An arginine on a strand of the target offered a binder two holds at once: a charged side chain and a backbone open to hydrogen bonds. The target was an SCP2 domain-containing protein from Microbacterium, and the site stretched from that arginine across a sheet bearing leucine, methionine and histidines. Every structure and outcome described here was computed by a predictive model, and nothing was measured.

The target sequence: MTCAARPTYTEIHEWVTEYEKHDRVAHATVHVLRQDDPEHLESGMVAIHLNHGPASISLNVDCERKWTASLSERSGEFPLSGGHLIALGEELFTTGKLCEYLQSRTDGTVNTAPAELS

The starting minibinder, 83 residues long: VSRARLIRAFAAYVFRLAWLFTRHLHSGGSPSAEPLALLASVIYREARRGGFSPEQAEDFVEFFVAIVRNELRQARRERRRRR

The two are predicted to dock like this:
């Protein structure tokens, strides 16, 4: 069973670009990467670099059209000042908001096709 | 091994390289285009050797450059701020 109706790389790229126009406090670097998995034909993944944290984050959409964030672990301690910890919190918050935005846009594209096409 | 896991692993590698490069700059290294171009070419070659398409390899290079640019912007902001 294929994962039909998943958002495409182009759609995800457009949504992320649109989101970034409105996010004036985001400090993280966000980039959309192409997927080539046969189960994820022409879809994408959102890679996120946190400026104030040691983890990398990816936002992924699954076969059920659900967006999830994956945090990669890093070994060792990563000391932060209080100010850097606050900045990391802002980056995580914005990342969560982006994930929610992508979910909303994905939900908006499901079952909107006319059922009576001929 | 899923392709999504491979992509995430390589993105983490790109993250690590960008982080090490910015630490080099913070340790007194002069910013210049040559070390950045060298690392970008390494990322591209390693992505291609890892089986990623030319387009995917370009995605990884663009991610690297974006990270470095953002890190440099943040470092300038911190140096210009007076306590």
């Amino acid at each position: 069973m294929t994962c039909a109706a998943r958002p495409t790389y182009t759609e995800i790229h457009e949504w992320v670009t649109e989101y970034e126009k409105h996010d004036r406090v985001a400090h993280a670097t966000v980039h959309v990467l192409r997927q080539d998995d046969p189960e994820h034909l022409e879809s994408g993944m959102v890679a996120i670099h946190l400026n104030h944290g040691p983890a990398s984050i990816s936002l992924n959409v699954d076969c059920e059209r659900k967006w999830t964030a994956s945090l990669s672990e890093r070994s060792g301690e990563f000391p932060l000042s209080g100010g850097h910890l606050i900045a990391l919190g802002e980056e995580l918050f914005t990342t969560g908001k982006l994930c929610e935005y992508l979910q909303s846009r994905t939900d908006g594209t499901v079952n909107t096709a006319p059922a009576e096409l001929s | 091994v899923s392709r999504a896991r491979l992509i995430r692993a390589f993105a983490a590698y790109v993250f690590r390289l960008a982080w090490l490069f910015t630490r080099h700059l913070h340790s007194g290294g002069s910013p210049s285009a040559e070390p950045l171009a060298l690392l970008a070419s390494v990322i591209y070659r390693e992505a291609r050797r890892g089986g990623f398409s030319p387009e995917q390899a370009e995605d990884f290079v663009e991610f690297f450059v974006a990270i470095v640019r953002n890190e440099l912007r943040q470092a300038r902001r911190e140096r210009r701020r007076r306590r």

The binder's third helix lay across the sheet, with its Asp59 holding the target's Arg34, its Phe60 against the target's Leu33, and its Phe63 against the target's His31, Ala47 and His49. Its first helix brought Ile7 and Arg8 to the target's Met45. Each design below made one or two swaps in the baseline, meaning the best binder so far.

The first design had methionine in place of Asn70 and glutamine in place of Glu71, and predicted binding was about the same. Asn70 had hydrogen bonded to the target's Thr29, Asn51 and His27 backbone, whereas methionine only grazed those residues. Gln71 kept a bond to the target's His49 and added one to Asn51, so gain and loss may have cancelled. Neither swap was kept.

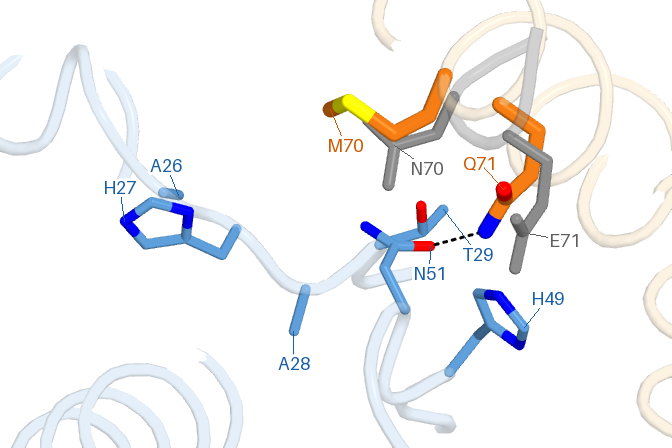
Methionine in place of Asn70 and glutamine in place of Glu71, with old side chains gray, new ones orange, and target residues, including His27, Thr29, His49 and Asn51, blue. Throughout, dashed lines are the polar contacts of just the one model drawn; the text goes by what most predictions agree on, which may be fewer bonds.

Aspartate in place of Glu78 made no real difference to the score. The shorter acid lost a hydrogen bond to the target's His84, which suggested that this outlying contact was worth little. The baseline stood.

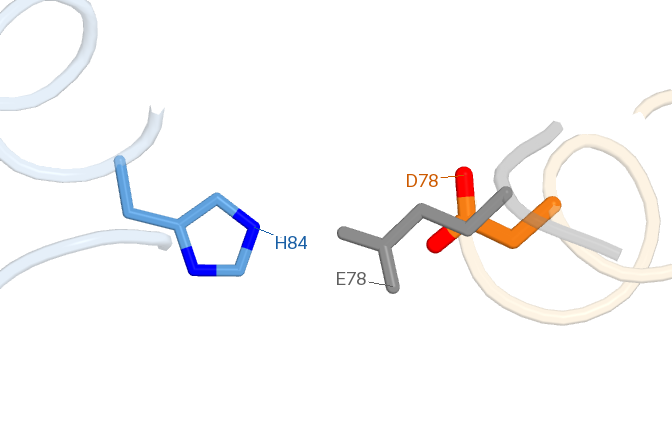
Aspartate in place of Glu78, shown with the target's His84.

With glutamate in place of Trp19 and tyrosine in place of Gln74, predicted binding was stronger. On the first helix, tryptophan had rested against the target's Arg74, and glutamate met that positive charge with a salt bridge. On the third, glutamine had hardly reached the target's His27, Asn51 and His52, while the larger tyrosine lay against all three and hydrogen bonded to His52. Either swap could have supplied the gain, and both entered the baseline.

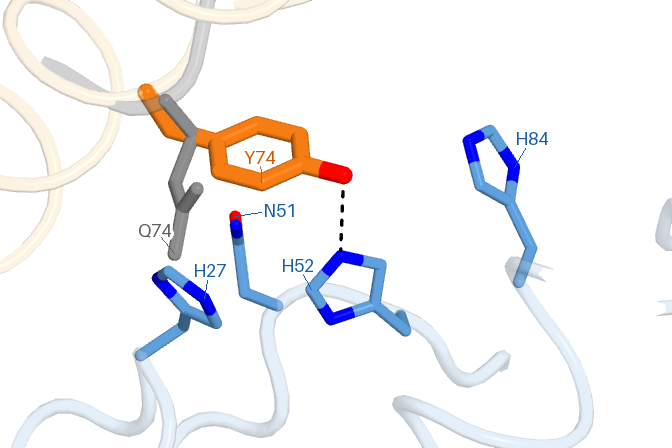
Tyrosine in place of Gln74, shown with the target's His27, Asn51, His52 and His84.

A design with tyrosine in place of Glu55 and arginine in place of Phe60 was far inferior by the score and was dropped. Glu55 had leaned on the target's Arg34, and Phe60 on its Leu33, but the variant could not be placed reliably. Plausibly, a charge was a poor partner for the leucine, and removing an acid beside Arg34 compounded the problem.

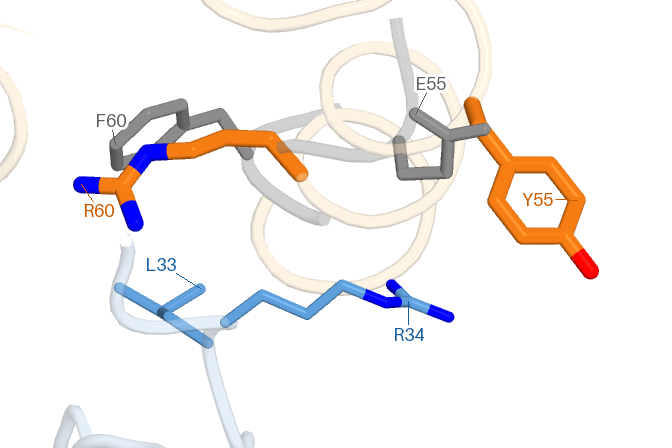
Tyrosine in place of Glu55 and arginine in place of Phe60, laid onto the baseline's pose beside the target's Leu33 and Arg34.

Phenylalanine in place of Glu78 had a neutral predicted effect and was not adopted. In this baseline the glutamate had no lasting contact with the target, and the aromatic ring found none either.

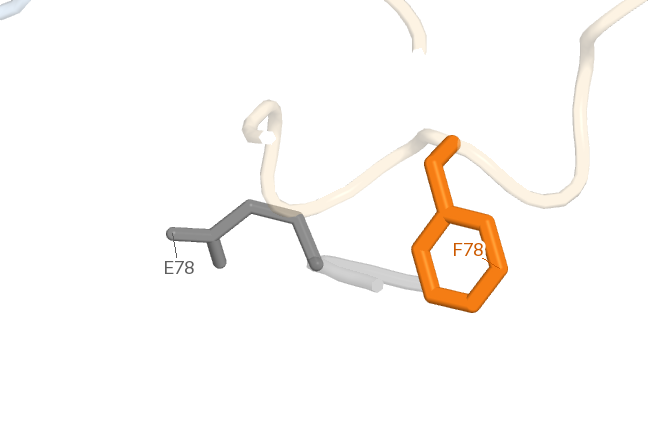
Phenylalanine in place of Glu78, with the old binder laid onto the new pose and no target residue near enough to draw.

Isoleucine in place of Arg8, together with histidine in place of Glu78, was expected to hurt, so the baseline stayed. Isoleucine touched the target's Met45 and Ser58 as arginine had, and position 78 remained out of contact. The binder's Arg16 even ceased to sit near the like charge of the target's Arg74. The contacts did not explain the decline.

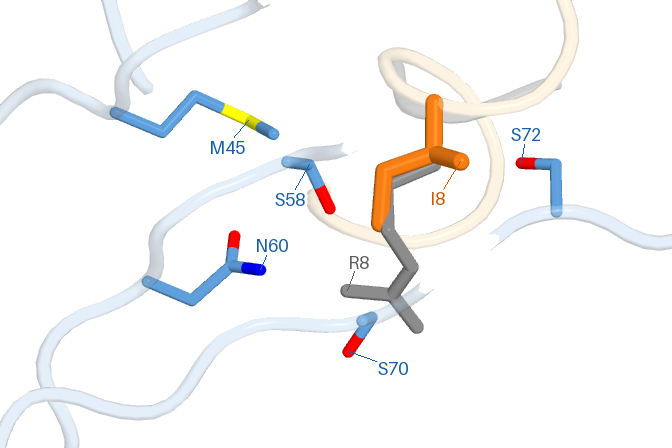
Isoleucine in place of Arg8, with target residues including Met45, Ser58 and Ser70.

Predicted binding was much weaker with histidine in place of both Gln56 and Phe63, and the pair was discarded. Gln56 had hydrogen bonded to the target's Asp36 and Arg34 backbone, while Phe63 had covered its Thr29, His31, Ala47, Ile48 and His49. No dependable arrangement emerged for the variant. Histidine is smaller and more polar than phenylalanine and may have filled that patch poorly, though losing the glutamine could have mattered as much.

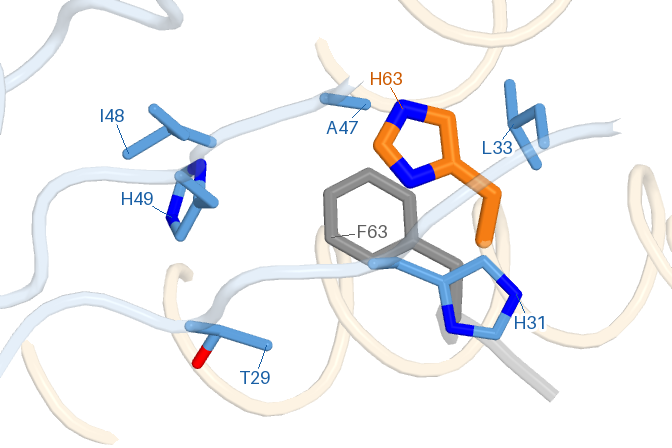
Histidine in place of Phe63, among the target's Thr29, His31, Leu33, Ala47, Ile48 and His49.

Aspartate in place of Glu71 left the score about level and the baseline unchanged. The glutamate by now only skimmed the target's His49 and Asn51, so there was apparently little to lose when the shorter acid fell out of reach.

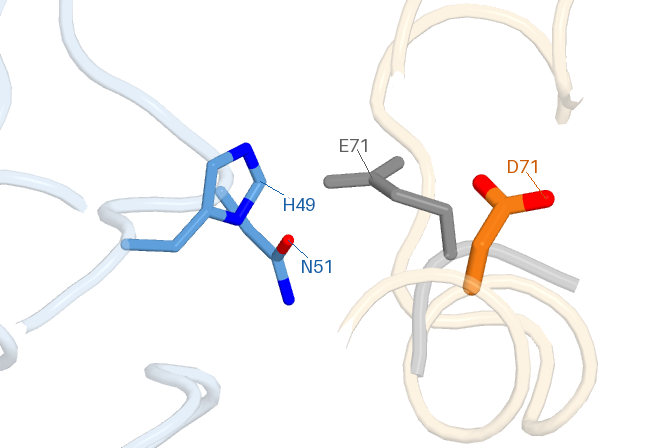
Aspartate in place of Glu71, shown with the target's His49 and Asn51.

For lysine in place of Arg3 and glycine in place of Arg8, the predicted effect was strongly negative, and neither was retained. Arg3 had formed a salt bridge with the target's Asp36, and Arg8 had lain against its Met45 and Ser58. The variant's position on the target was uncertain. Since lysine keeps the charge, suspicion fell on glycine, which removes the side chain and can loosen a helix, but the two were not tested apart.

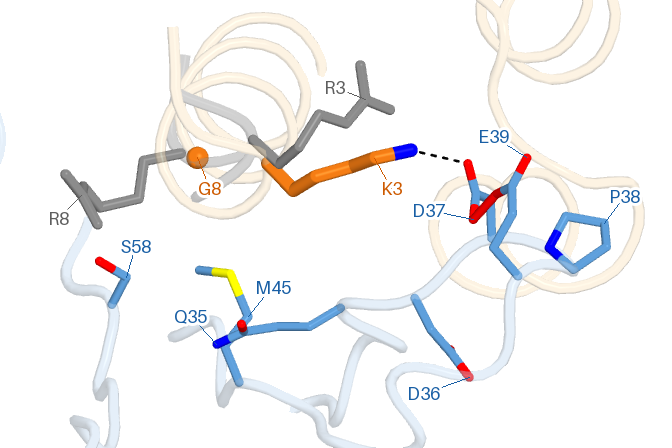
Lysine in place of Arg3 and glycine in place of Arg8, with target residues including Asp36, Asp37, Met45 and Ser58.

Asparagine in place of Arg3 was superior by the score and joined the baseline. The salt bridge to the target's Asp36 vanished, as did the hydrogen bond from the binder's Gln56 to that residue, and asparagine made no stable contact itself. However, the backbone of the binder's Val1 and Ser2 now bonded to the backbone of Asp36, and Ser2 also to the target's Gln35. Removing the long arginine seemed to let the start of the chain settle along the target.

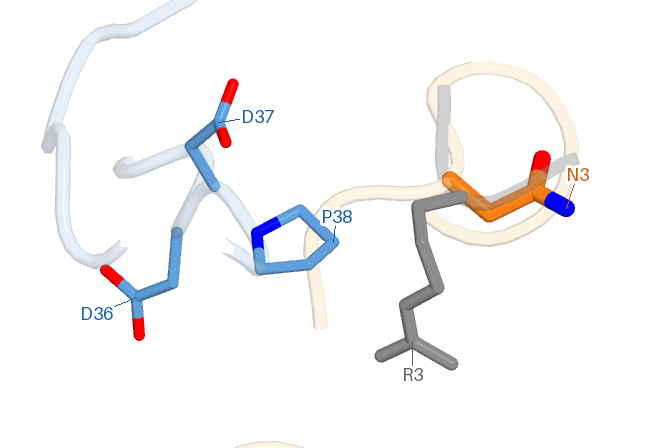
Asparagine in place of Arg3, near the target's Asp36, Asp37 and Pro38.

Isoleucine in place of Phe15 and tyrosine in place of Glu71 were together expected to help, and both were carried forward. Phenylalanine had spread over the target's His49, Ala55 and Ser56, whereas isoleucine touched only His49. The binder's Glu19 gained a hydrogen bond to that histidine, perhaps because the smaller neighbour left room, although its Ser2 lost the bond to the target's Asp36. Tyr71 had no persistent contact, but an indirect contribution could not be excluded.

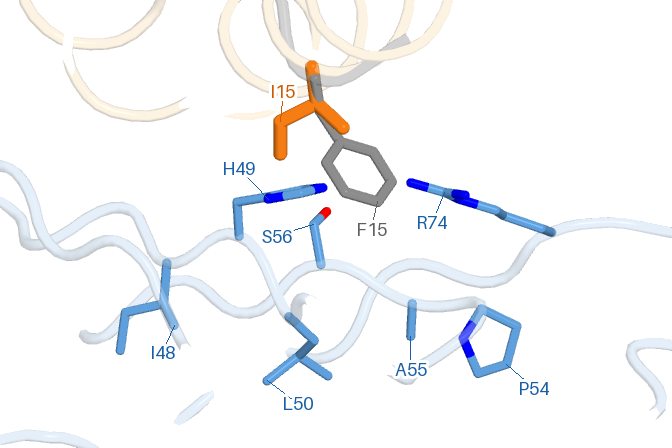
Isoleucine in place of Phe15, with target residues including His49, Ala55, Ser56 and Arg74.

Alanine in place of Phe60 and threonine in place of Tyr74 weakened predicted binding and were set aside. Alanine scarcely reached the target's Leu33, which the ring had covered. Tyr74 by this stage only brushed the target's Asn51, as did threonine, so lost hydrophobic packing at position 60 was the likelier cause.

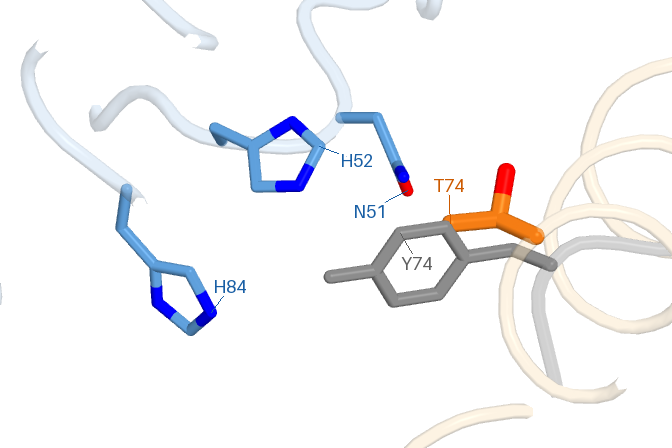
Threonine in place of Tyr74, shown with the target's Asn51, His52 and His84.

Lysine in place of Ala66 was expected neither to help nor to hurt. Alanine had just reached the target's Thr29, while lysine lay along Thr29 and His31 and hydrogen bonded to the target's Val30 backbone. The cost of ordering a flexible side chain may have offset these additions, and alanine stayed.

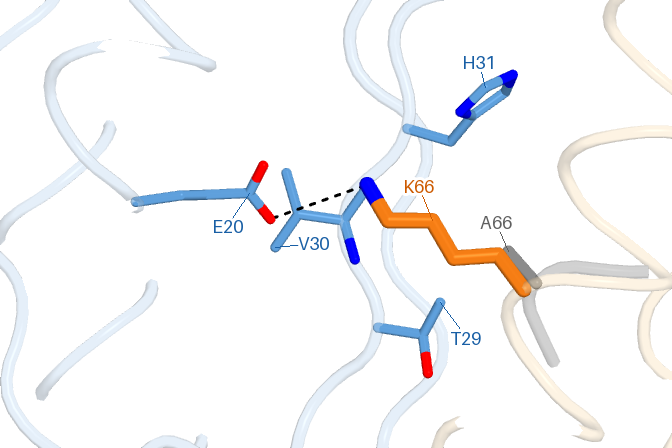
Lysine in place of Ala66, beside the target's Glu20, Thr29, Val30 and His31.

Glutamate in place of Arg45 and alanine in place of Arg49 scored much like the baseline and were not kept. Both positions were on the binder's second helix and engaged nothing on the target before or after, which probably explained why the change in charge was tolerated.

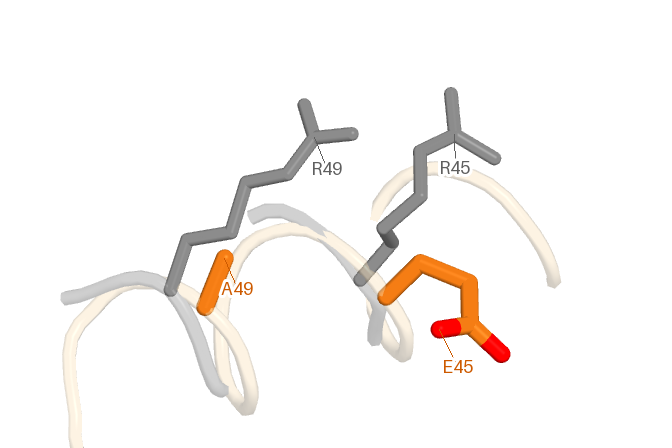
Glutamate in place of Arg45 and alanine in place of Arg49, with no target residue close enough to show.

The design with valine in place of Ile7 and methionine in place of Ile15 was inferior by the score, so both isoleucines remained. Valine still met the target's Leu33 and Met45 but no longer its Gln35, and the binder's Val1 and Ser2 lost their backbone hydrogen bonds. Methionine kept the target's His49 and added its Ser56, while the binder's Asn3 came against Gln35. Shortening residue 7 may have unseated the start of the chain, though methionine could have shared the blame.

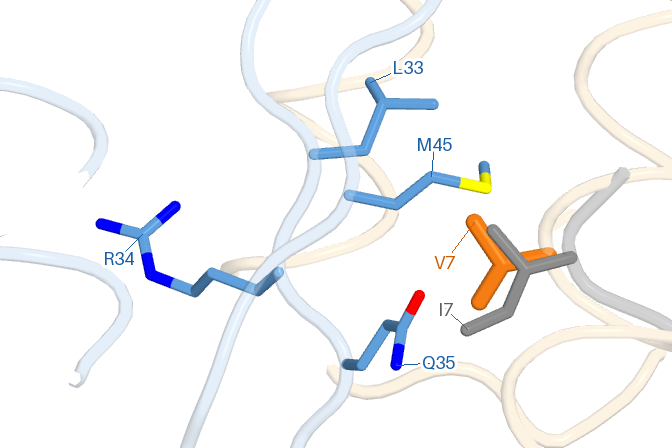
Valine in place of Ile7, beside the target's Leu33, Arg34, Gln35 and Met45.

Serine in place of Ala12 left predicted binding essentially unchanged and was passed over. Alanine had no regular partner, and serine made only glancing contact with the target's Ser56, consistent with a position at the rim of the interface.

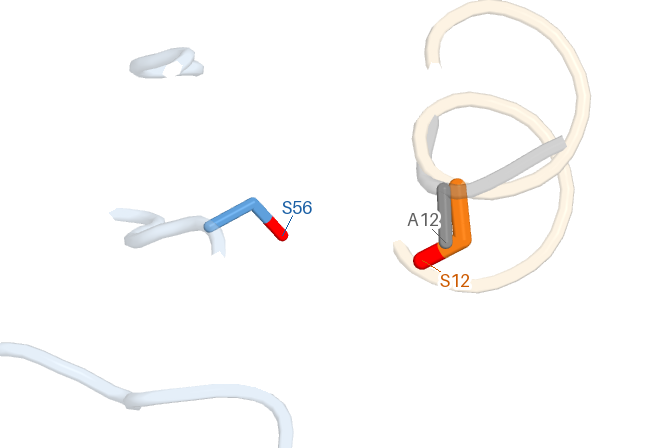
Serine in place of Ala12, near the target's Ser56.

Glutamate in place of Ala11 and methionine in place of Asp59 had a large negative predicted effect and were rejected. Asp59 had held the target's Arg34 by both a salt bridge and a hydrogen bond to its backbone, neither of which a methionine side chain could reproduce. Ala11 had sat just within reach of the target's Leu33, probably an awkward place for a charge. Either swap might explain why the model found no convincing placement.

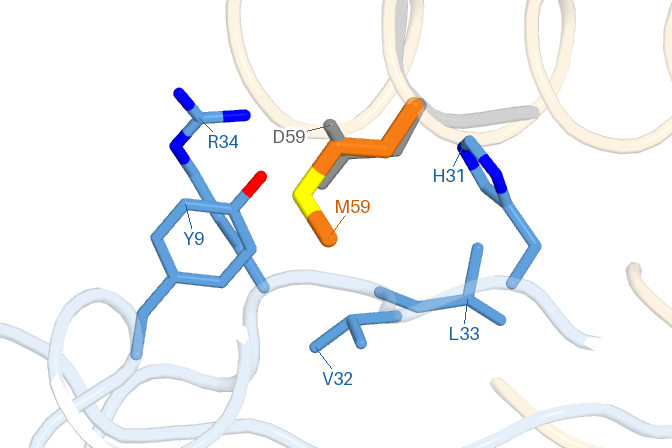
Methionine in place of Asp59, laid onto the baseline's pose beside the target's Tyr9, His31, Val32, Leu33 and Arg34.

The best design overall carried Asn3, Ile15, Glu19, Tyr71 and Tyr74. It was far superior to the start by the score, and its interface was predicted with confidence.

Its sequence: VSNARLIRAFAAYVIRLAELFTRHLHSGGSPSAEPLALLASVIYREARRGGFSPEQAEDFVEFFVAIVRNYLRYARRERRRRR

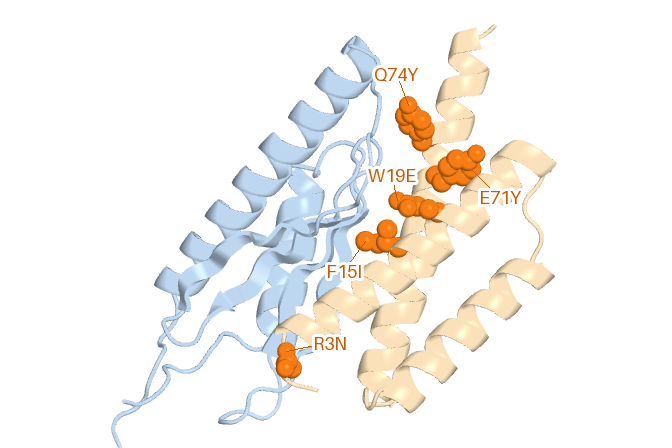
The whole final complex, with the target pale blue, the binder pale orange, and side chains that differ from the start as orange spheres.

The predictions favored a hydrophobic centre, with the binder's Ile7 and Phe60 on the target's Leu33, and its Phe63 and Ile67 over the patch around the target's Thr29 and His49. Around that centre they favored matched polar groups: an acid at binder position 59 and glutamine at 56 for the target's Arg34, and an acid at 19, beside a compact isoleucine at 15, for its Arg74 and His49. Arginine was best left at binder position 8, while asparagine at 3 was preferred, apparently letting the binder's backbone bond to the target's Gln35 and Asp36. Of these preferences, only the one at position 3 came from a lone swap.

Changes at binder positions 12, 45, 49, 66 and 78 brought no predicted gain. The designs to avoid, by these predictions, were those that shrank the central hydrophobic side chains, put a charge beside the target's Leu33, replaced the binder's Arg8, or took away the polar partners of the target's Arg34.